# Fitting a minibinder to an HPr domain

The surface this binder covers is mostly helical, with a bit of strand and several loops around its edge. It belongs to an HPr domain-containing protein from Cytobacillus, and the binder, 72 residues long, lays three helices against it.

Target sequence: MNRKIISSSLKFEKSLNIKKMIAIYQTAYKYDGTIYFLYQHNVVIPSHLSKLVTFLMMVRPKDELKVIVEGTEPEEILIQIKTLCTNDVHFTAEPKSLLLNRSVHV

Starting binder: MKEEEEISEESFLTFLSEFLGELAQNMVALAGKGSKKLYKRFKKKEKKLKKEILKDPELRKYFKKKFKEFLQ

A model of the two together, with the target as the first chain:
Amino acid sequence: MNRKIISSSLKFEKSLNIKKMIAIYQTAYKYDGTIYFLYQHNVVIPSHLSKLVTFLMMVRPKDELKVIVEGTEPEEILIQIKTLCTNDVHFTAEPKSLLLNRSVHV
Amino acid sequence: MKEEEEISEESFLTFLSEFLGELAQNMVALAGKGSKKLYKRFKKKEKKLKKEILKDPELRKYFKKKFKEFLQ
Repeated sequence: MNRKIISSSLKFEKSLNIKKMIAIYQTAYKYDGTIYFLYQHNVVIPSHLSKLVTFLMMVRPKDELKVIVEGTEPEEILIQIKTLCTNDVHFTAEPKSLLLNRSVHV
Repeated sequence: MKEEEEISEESFLTFLSEFLGELAQNMVALAGKGSKKLYKRFKKKEKKLKKEILKDPELRKYFKKKFKEFLQ
């Protein structure tokens, strides 16, 4: 069985900036599976940048948001998303370089 | 001076305005008809987000490319 469903909580110490929001979108868009973001009874699937940005703008600092992942290697995508939320993001106009953490096991 | 594959600055600013309007419409859809305070607070965050996009060359390139894809 290669497809799993897992969940984790994310907590932002500060409001996310647009670069982090775009990085999260690109990470989720490239994932071969489904990602759900849940906050205060609202759910979004990041199929559209504007909807994800709106959702993330509504999350207050220090509140928790839940991420549910269904797909292959869901633990790895969760680590990538957590890293984007906690670290400065190296942003590029082309998304190919954002997800190269696969060479190092986290 | 002209970028053959880039949209004009005027078109970029128009589409960016539409994207930001979409964010506000999405907020109303998610939160329902909330208070005017919630909407005004969201619009302030939108202004900061717009400034952030306009100040950063990489963000401008990203959104120009994204908007161009909409035009086909």

Every structure and effect on binding here is a computed estimate, and none has been measured. A script chooses the mutations, and each variant is built from and compared with the incumbent, the best design so far.

## The patch around target Met58, and the flanks

Problem: Does the variant with binder Phe42 changed to Met bind less or more avidly than the incumbent?

Solution: About equally, by prediction, so the starting design stays. From helix 2, Phe42 rests against target Thr54, Met57 and Met58, and methionine reaches the same residues. Elsewhere, small shifts go both ways: binder Leu38 picks up target Met58, for instance, while binder Glu22 leaves target Ser50. An aromatic ring appears optional here.

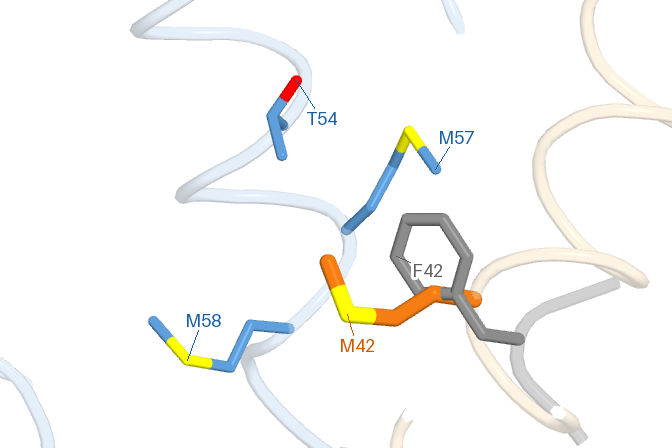
Binder Phe42 to Met beside target Thr54, Met57 and Met58, with the old side chain gray, the new one orange and the target's residues blue. Dashes in these pictures mark polar contacts in a single prediction; only those that persist from model to model count as bonds in the text.

Problem: Is changing binder Glu52 to Thr, Glu58 to Tyr, Tyr62 to His and Phe63 to Leu a gain, a loss or neutral?

Solution: A large predicted loss. In the incumbent, Tyr62 and Phe63 cover target Ile22 and Leu49, Glu52 meets target Ile18, and Glu58 hydrogen-bonds to the backbone of target Ala93. The variant cannot be placed reliably on the target. Shrinking both aromatics may uncover a greasy patch, but no single mutation can be blamed.

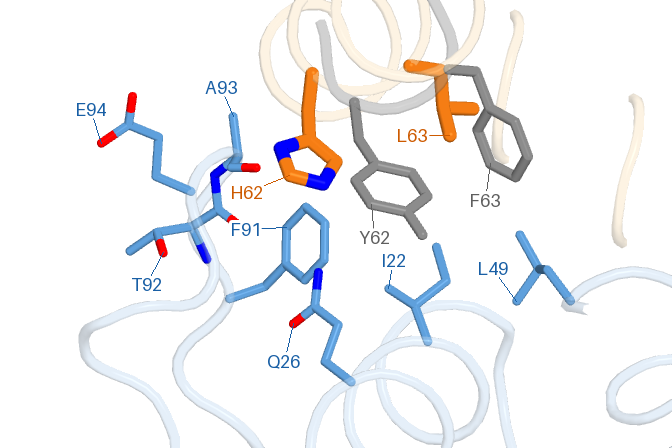
Binder Tyr62 to His and Phe63 to Leu, overlaid on the incumbent's pose near target Ile22, Leu49 and Phe91.

## Helix 1 along the target's central stretch

Problem: Does mutating binder Leu30 to Asn enhance binding?

Solution: No, it reduces predicted binding. Leucine touches target Asn42, Phe55 and Met58, while asparagine keeps only Met58. The two side chains are similar in size, so a small polar amide is probably a poor partner for this largely nonpolar spot.

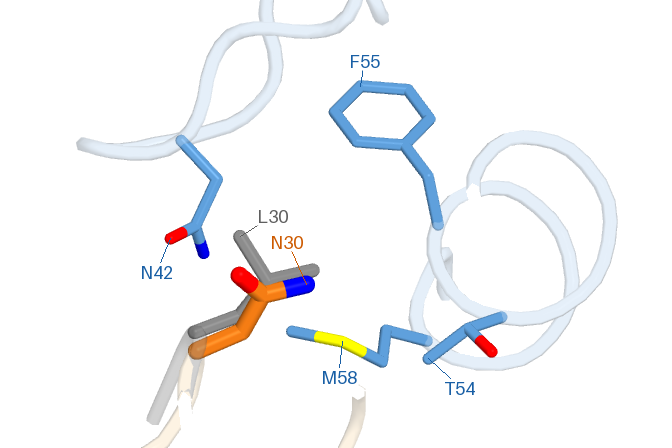
Binder Leu30 to Asn beside target Asn42, Phe55 and Met58.

Problem: With Leu23 to Phe, Asn26 to Asp, Leu30 to Ala and Phe63 to Leu, does the binder hold on less or more avidly?

Solution: Far less avidly, by prediction, and its position becomes uncertain. Binder Asn26 normally hydrogen-bonds to target Ser50 and Thr54, with the two leucines packed on either side. Aspartate's side chain cannot donate such bonds, and alanine has little reach. Either could matter, as could the other mutations.

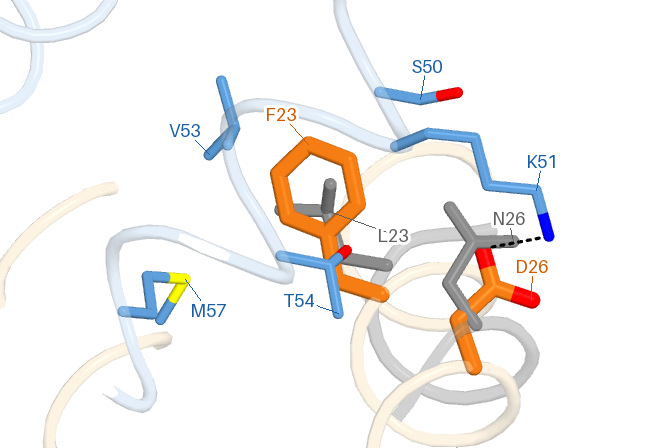
Binder Leu23 to Phe and Asn26 to Asp near target Ser50, Lys51, Val53 and Thr54.

## The edge around target Ile18 and Phe91

Problem: How would you label binder Leu23 to Phe, Glu46 to Gln, Leu49 to Glu and Glu58 to Ser: gain, loss or neutral?

Solution: A large loss in modelled binding. Binder Leu49 lies against target Ile18 and Met57. Glutamate gives up Met57 and bonds to the backbone of Ile18, bringing a charge next to a greasy side chain. Binder Ser58 lacks the old bond to target Ala93. On helix 1, position 23 moves from target Ser50 and Val53 to Lys51 and Thr54, and binder Asn26 loses hydrogen bonds to target Thr54 and the Ser50 backbone. The cost may be spread across these sites.

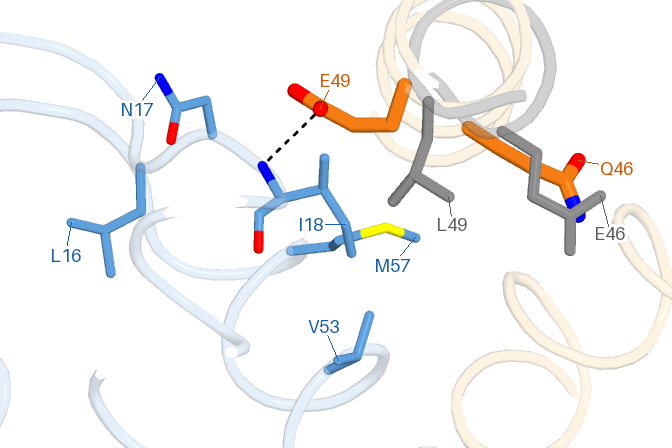
Binder Leu49 to Glu and Glu46 to Gln near target Asn17, Ile18 and Met57.

Problem: Does combining binder Leu49 to Ala, Glu52 to Ala, Leu59 to Gln and Tyr62 to Ala enhance binding?

Solution: No, predicted binding falls sharply, and no dependable complex emerges. The first three positions all touch target Ile18 in the incumbent, and binder Leu59 and Tyr62 share target Phe91. Removing so much nonpolar surface at once plausibly undermines this edge, though individual mutations might be harmless.

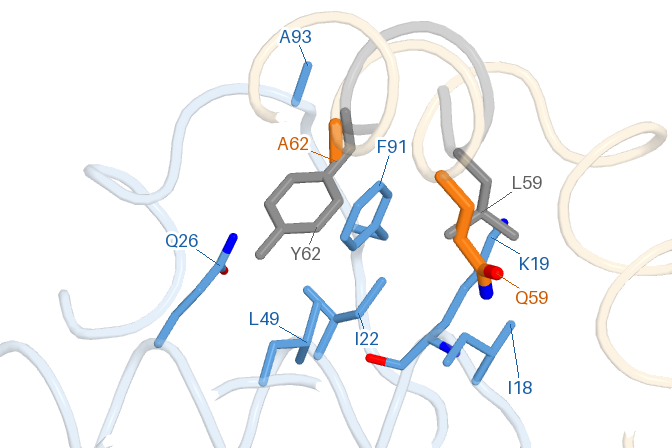
Binder Tyr62 to Ala and Leu59 to Gln, overlaid on the incumbent's pose near target Ile18, Ile22 and Phe91.

Problem: Is binding less or more avid with binder Asn26 to Thr, Glu58 to Val, Leu59 to Asp and Tyr62 to Trp?

Solution: Much less avid, as computed. With no trustworthy arrangement to inspect, the old contacts are our only guide. Aspartate would put a charge where binder Leu59 nestles among target Ile18, Lys19 and Phe91, and threonine may not reproduce the hydrogen bonds of binder Asn26. The four effects cannot be separated.

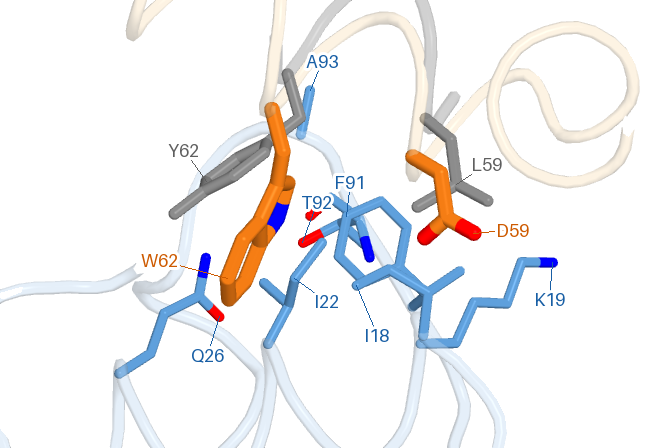
Binder Tyr62 to Trp and Leu59 to Asp, overlaid on the incumbent's pose near target Ile18, Lys19, Ile22 and Phe91.

## The target helix from Leu49 to Met58

Problem: Does binder Leu23 to Gln count as a gain, a loss or neutral?

Solution: A large predicted loss, with no clear docking position. Leucine sits against target Ser50 and Val53. Glutamine would likely bury a polar amide there without making up for the water it sheds.

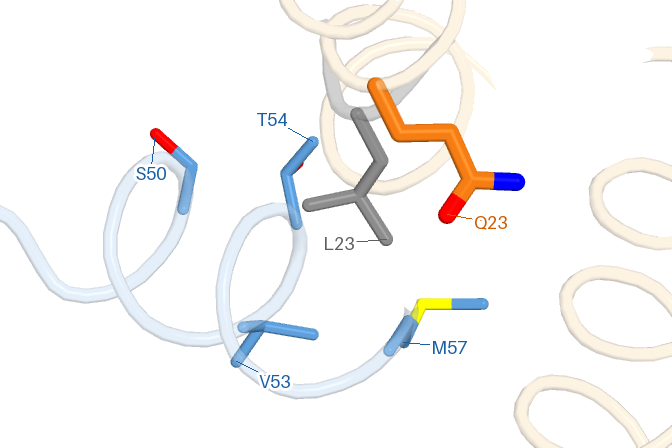
Binder Leu23 to Gln beside target Ser50, Val53 and Thr54.

Problem: Does changing binder Met27 to Asn strengthen binding?

Solution: No, it is expected to weaken binding greatly. Methionine leans on target Met58, and with the shorter, polar asparagine the binder has no convincing placement. Lost nonpolar packing is a plausible cause, although this contact alone hardly explains the size of the drop.

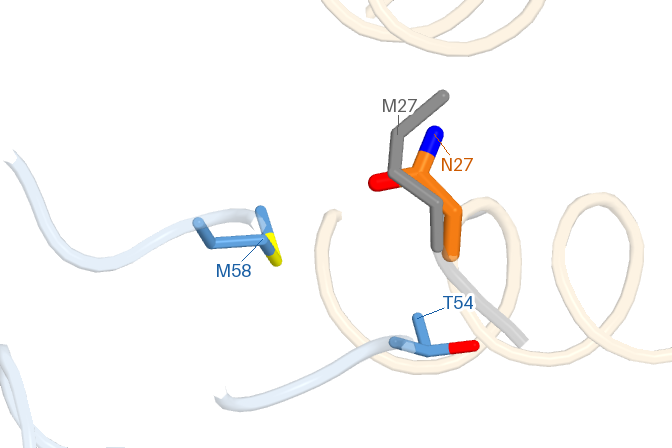
Binder Met27 to Asn beside target Thr54 and Met58.

Problem: Does the binder grip less or more avidly after Phe19 to Met?

Solution: Far less avidly in the prediction, which leaves the complex unresolved. The ring lies against target Leu49 and Ser50. Methionine is also nonpolar, so this position seems to need the breadth or rigidity of the ring as well.

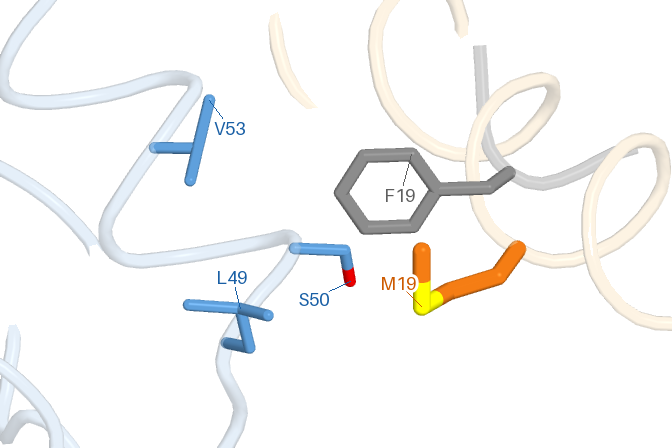
Binder Phe19 to Met beside target Leu49, Ser50 and Val53.

Problem: Do binder Leu23 to Trp, Glu46 to Asp, Asp56 to Pro and Glu58 to Ala add up to a gain, a loss or no change?

Solution: A large computed loss, with the new contacts uncertain. Tryptophan may crowd the space beside target Ser50 and Val53. Proline cannot keep the salt bridge from binder Asp56 to target Lys19, and it could also distort the binder's loop. Neither mutation is tested alone.

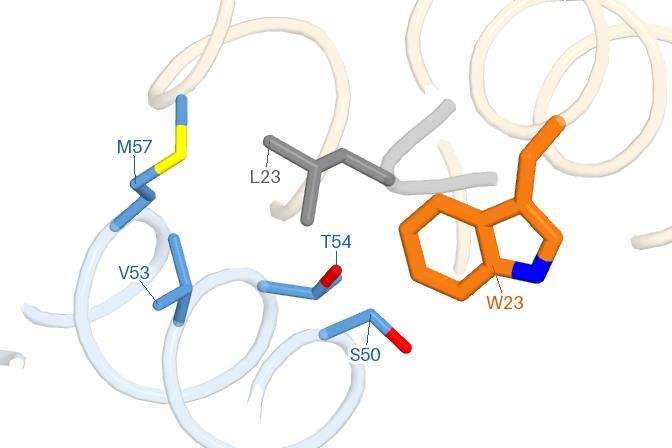
Binder Leu23 to Trp, overlaid on the incumbent's pose near target Ser50, Val53 and Thr54.

## The face of helix 2

Problem: Does binder Ile53 to Val enhance binding?

Solution: No, predicted binding is essentially unaltered, and the incumbent stays. Isoleucine only grazes target Ile18, and the shorter valine makes no lasting contact. Binder Glu22 also loses target Ser50, and binder Leu49 loses target Met57, apparently at little cost.

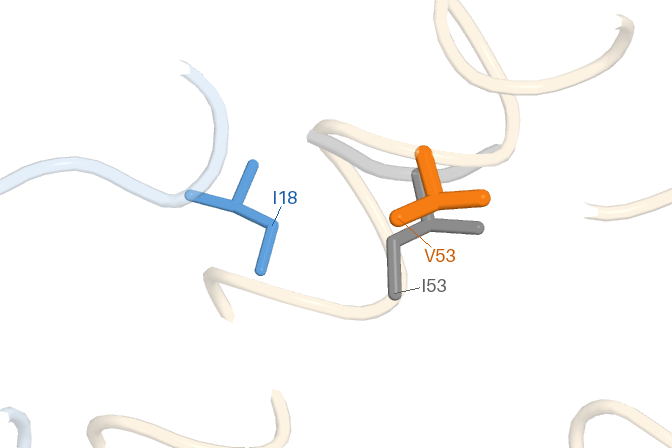
Binder Ile53 to Val beside target Ile18.

Problem: Would you expect less or more avid binding from binder Phe42 to Asn?

Solution: Far less avid, by prediction. The ring covers target Thr54, Met57 and Met58, and the variant finds no well-defined fit. Since methionine serves here and asparagine does not, nonpolar bulk is probably what counts.

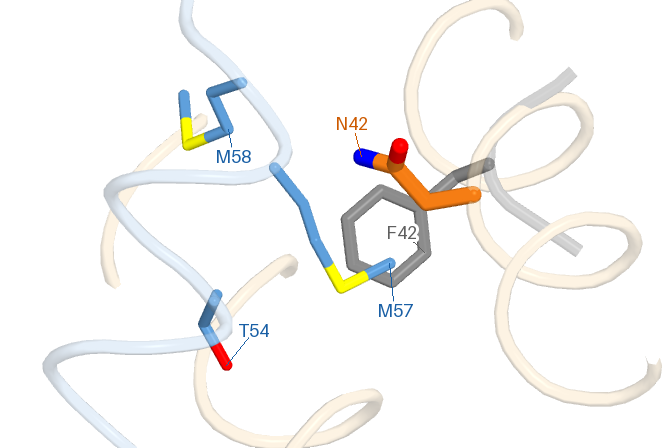
Binder Phe42 to Asn beside target Thr54, Met57 and Met58.

## Between target Asn42 and Phe55

Problem: Is binder Leu30 to Tyr a gain, a loss or neutral?

Solution: Roughly neutral for predicted binding, so it is not kept. Tyrosine retains leucine's contacts with target Asn42, Phe55 and Met58, adds Thr54, and makes backbone-mediated hydrogen bonds with target Asn42 and Lys51. The extra contacts bring no clear benefit, perhaps because fitting a stiff ring and its hydroxyl has a price.

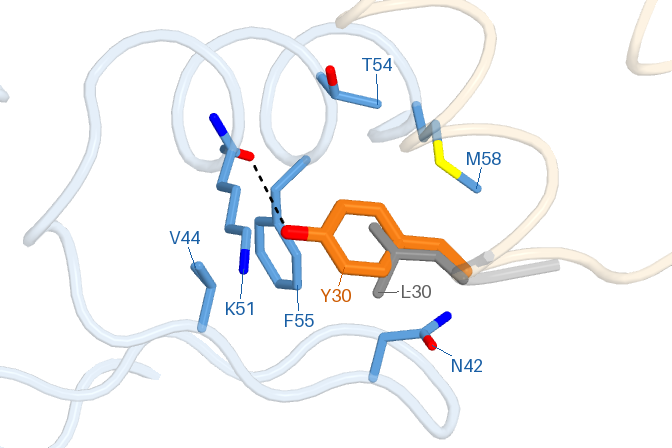
Binder Leu30 to Tyr among target Asn42, Lys51, Thr54, Phe55 and Met58.

Problem: Does binder Leu30 to Met enhance binding?

Solution: Yes, it enhances predicted binding, and this variant becomes the incumbent. Methionine keeps target Asn42, Phe55 and Met58 and also reaches Lys51 and Thr54. A long, flexible, nonpolar chain may follow this surface without asparagine's polarity or tyrosine's stiffness.

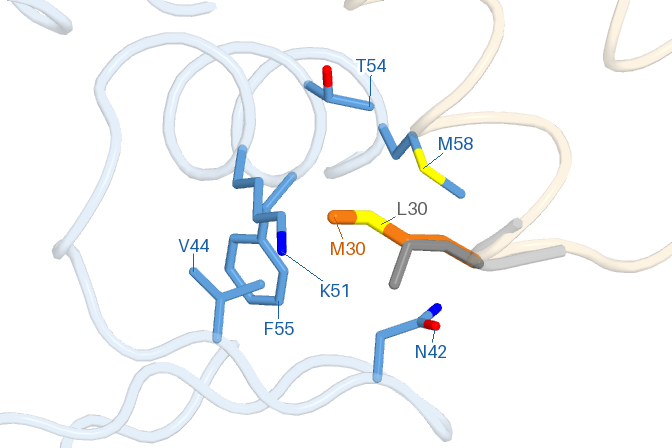
Binder Leu30 to Met among target Asn42, Lys51, Thr54, Phe55 and Met58.

## The rim at target Ile18 and Glu94

Problem: With Met30 in place, does adding Gly21 to Ala, Leu49 to Ala, Lys55 to Ala and Lys65 to Met make the binder less or more avid?

Solution: More avid, by prediction, and all four mutations are carried forward. Binder Ala49 keeps target Ile18 but lets go of Met57, which binder Leu23 now touches. Target Ile18 gains a backbone hydrogen bond from binder Glu52 and packing from binder Ile53, while losing binder Leu59. Binder Met65 rests against target Glu94 in place of lysine's salt bridge.

Binder positions 21 and 55 make no persistent target contact before or after, though alanine may steady their helices, especially where it replaces glycine. The smaller residue at binder position 49 may let its neighbors settle closer, but the credit belongs to the whole set.

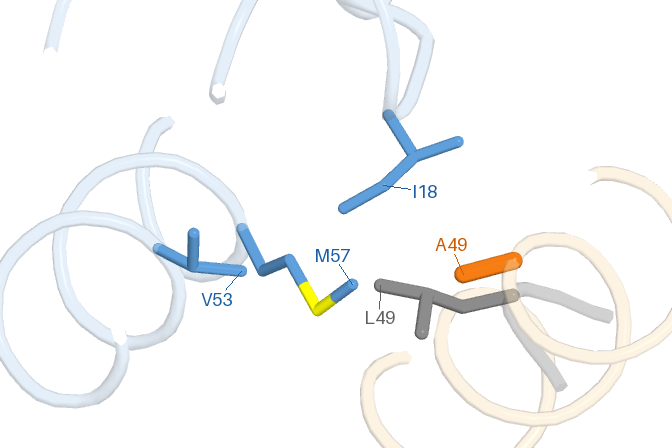
Binder Leu49 to Ala near target Ile18, Val53 and Met57.

## The whole interface

The best design carries Gly21 to Ala, Leu30 to Met, Leu49 to Ala, Lys55 to Ala and Lys65 to Met. It is predicted to bind better than the start, with a confidently modelled interface.

Final binder: MKEEEEISEESFLTFLSEFLAELAQNMVAMAGKGSKKLYKRFKKKEKKAKKEILADPELRKYFKMKFKEFLQ

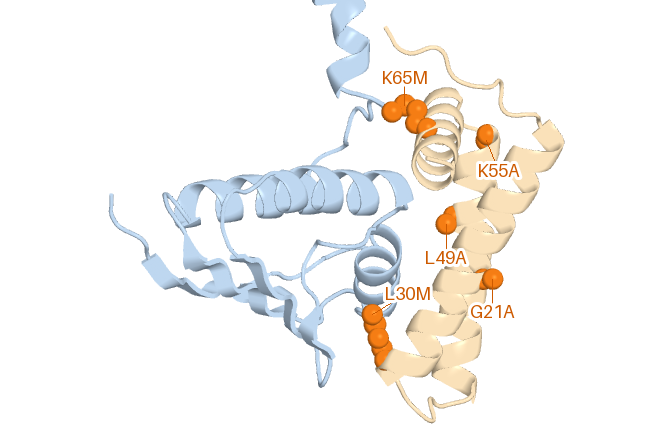
The final complex, with the target pale blue, the binder pale orange and side chains that differ from the start as orange spheres.

The predictions favor well-fitted nonpolar side chains against the target helix from Leu49 to Met58. On the binder, that means an aromatic ring at 19, leucine at 23, methionine at 30, and phenylalanine or methionine at 42. They also favor methionine over asparagine at 27, even though it has no steady target contact in the final complex. Amid this packing, binder Asn26 supplies hydrogen bonds to target Ser50 and Thr54.

On the flank, the favored designs keep binder Leu59, Tyr62 and Phe63 over the patch formed by target Ile22, Leu49 and Phe91, and binder Asp56 paired with target Lys19. The evidence for these positions, as for binder Asn26, comes only from grouped mutations. Binder position 49 can be small in suitable company.

Above all, the predictions argue against polar amides at binder positions 23, 27, 30 and 42. More tentatively, they discourage large aromatics at 23 and replacing several flank contacts at once.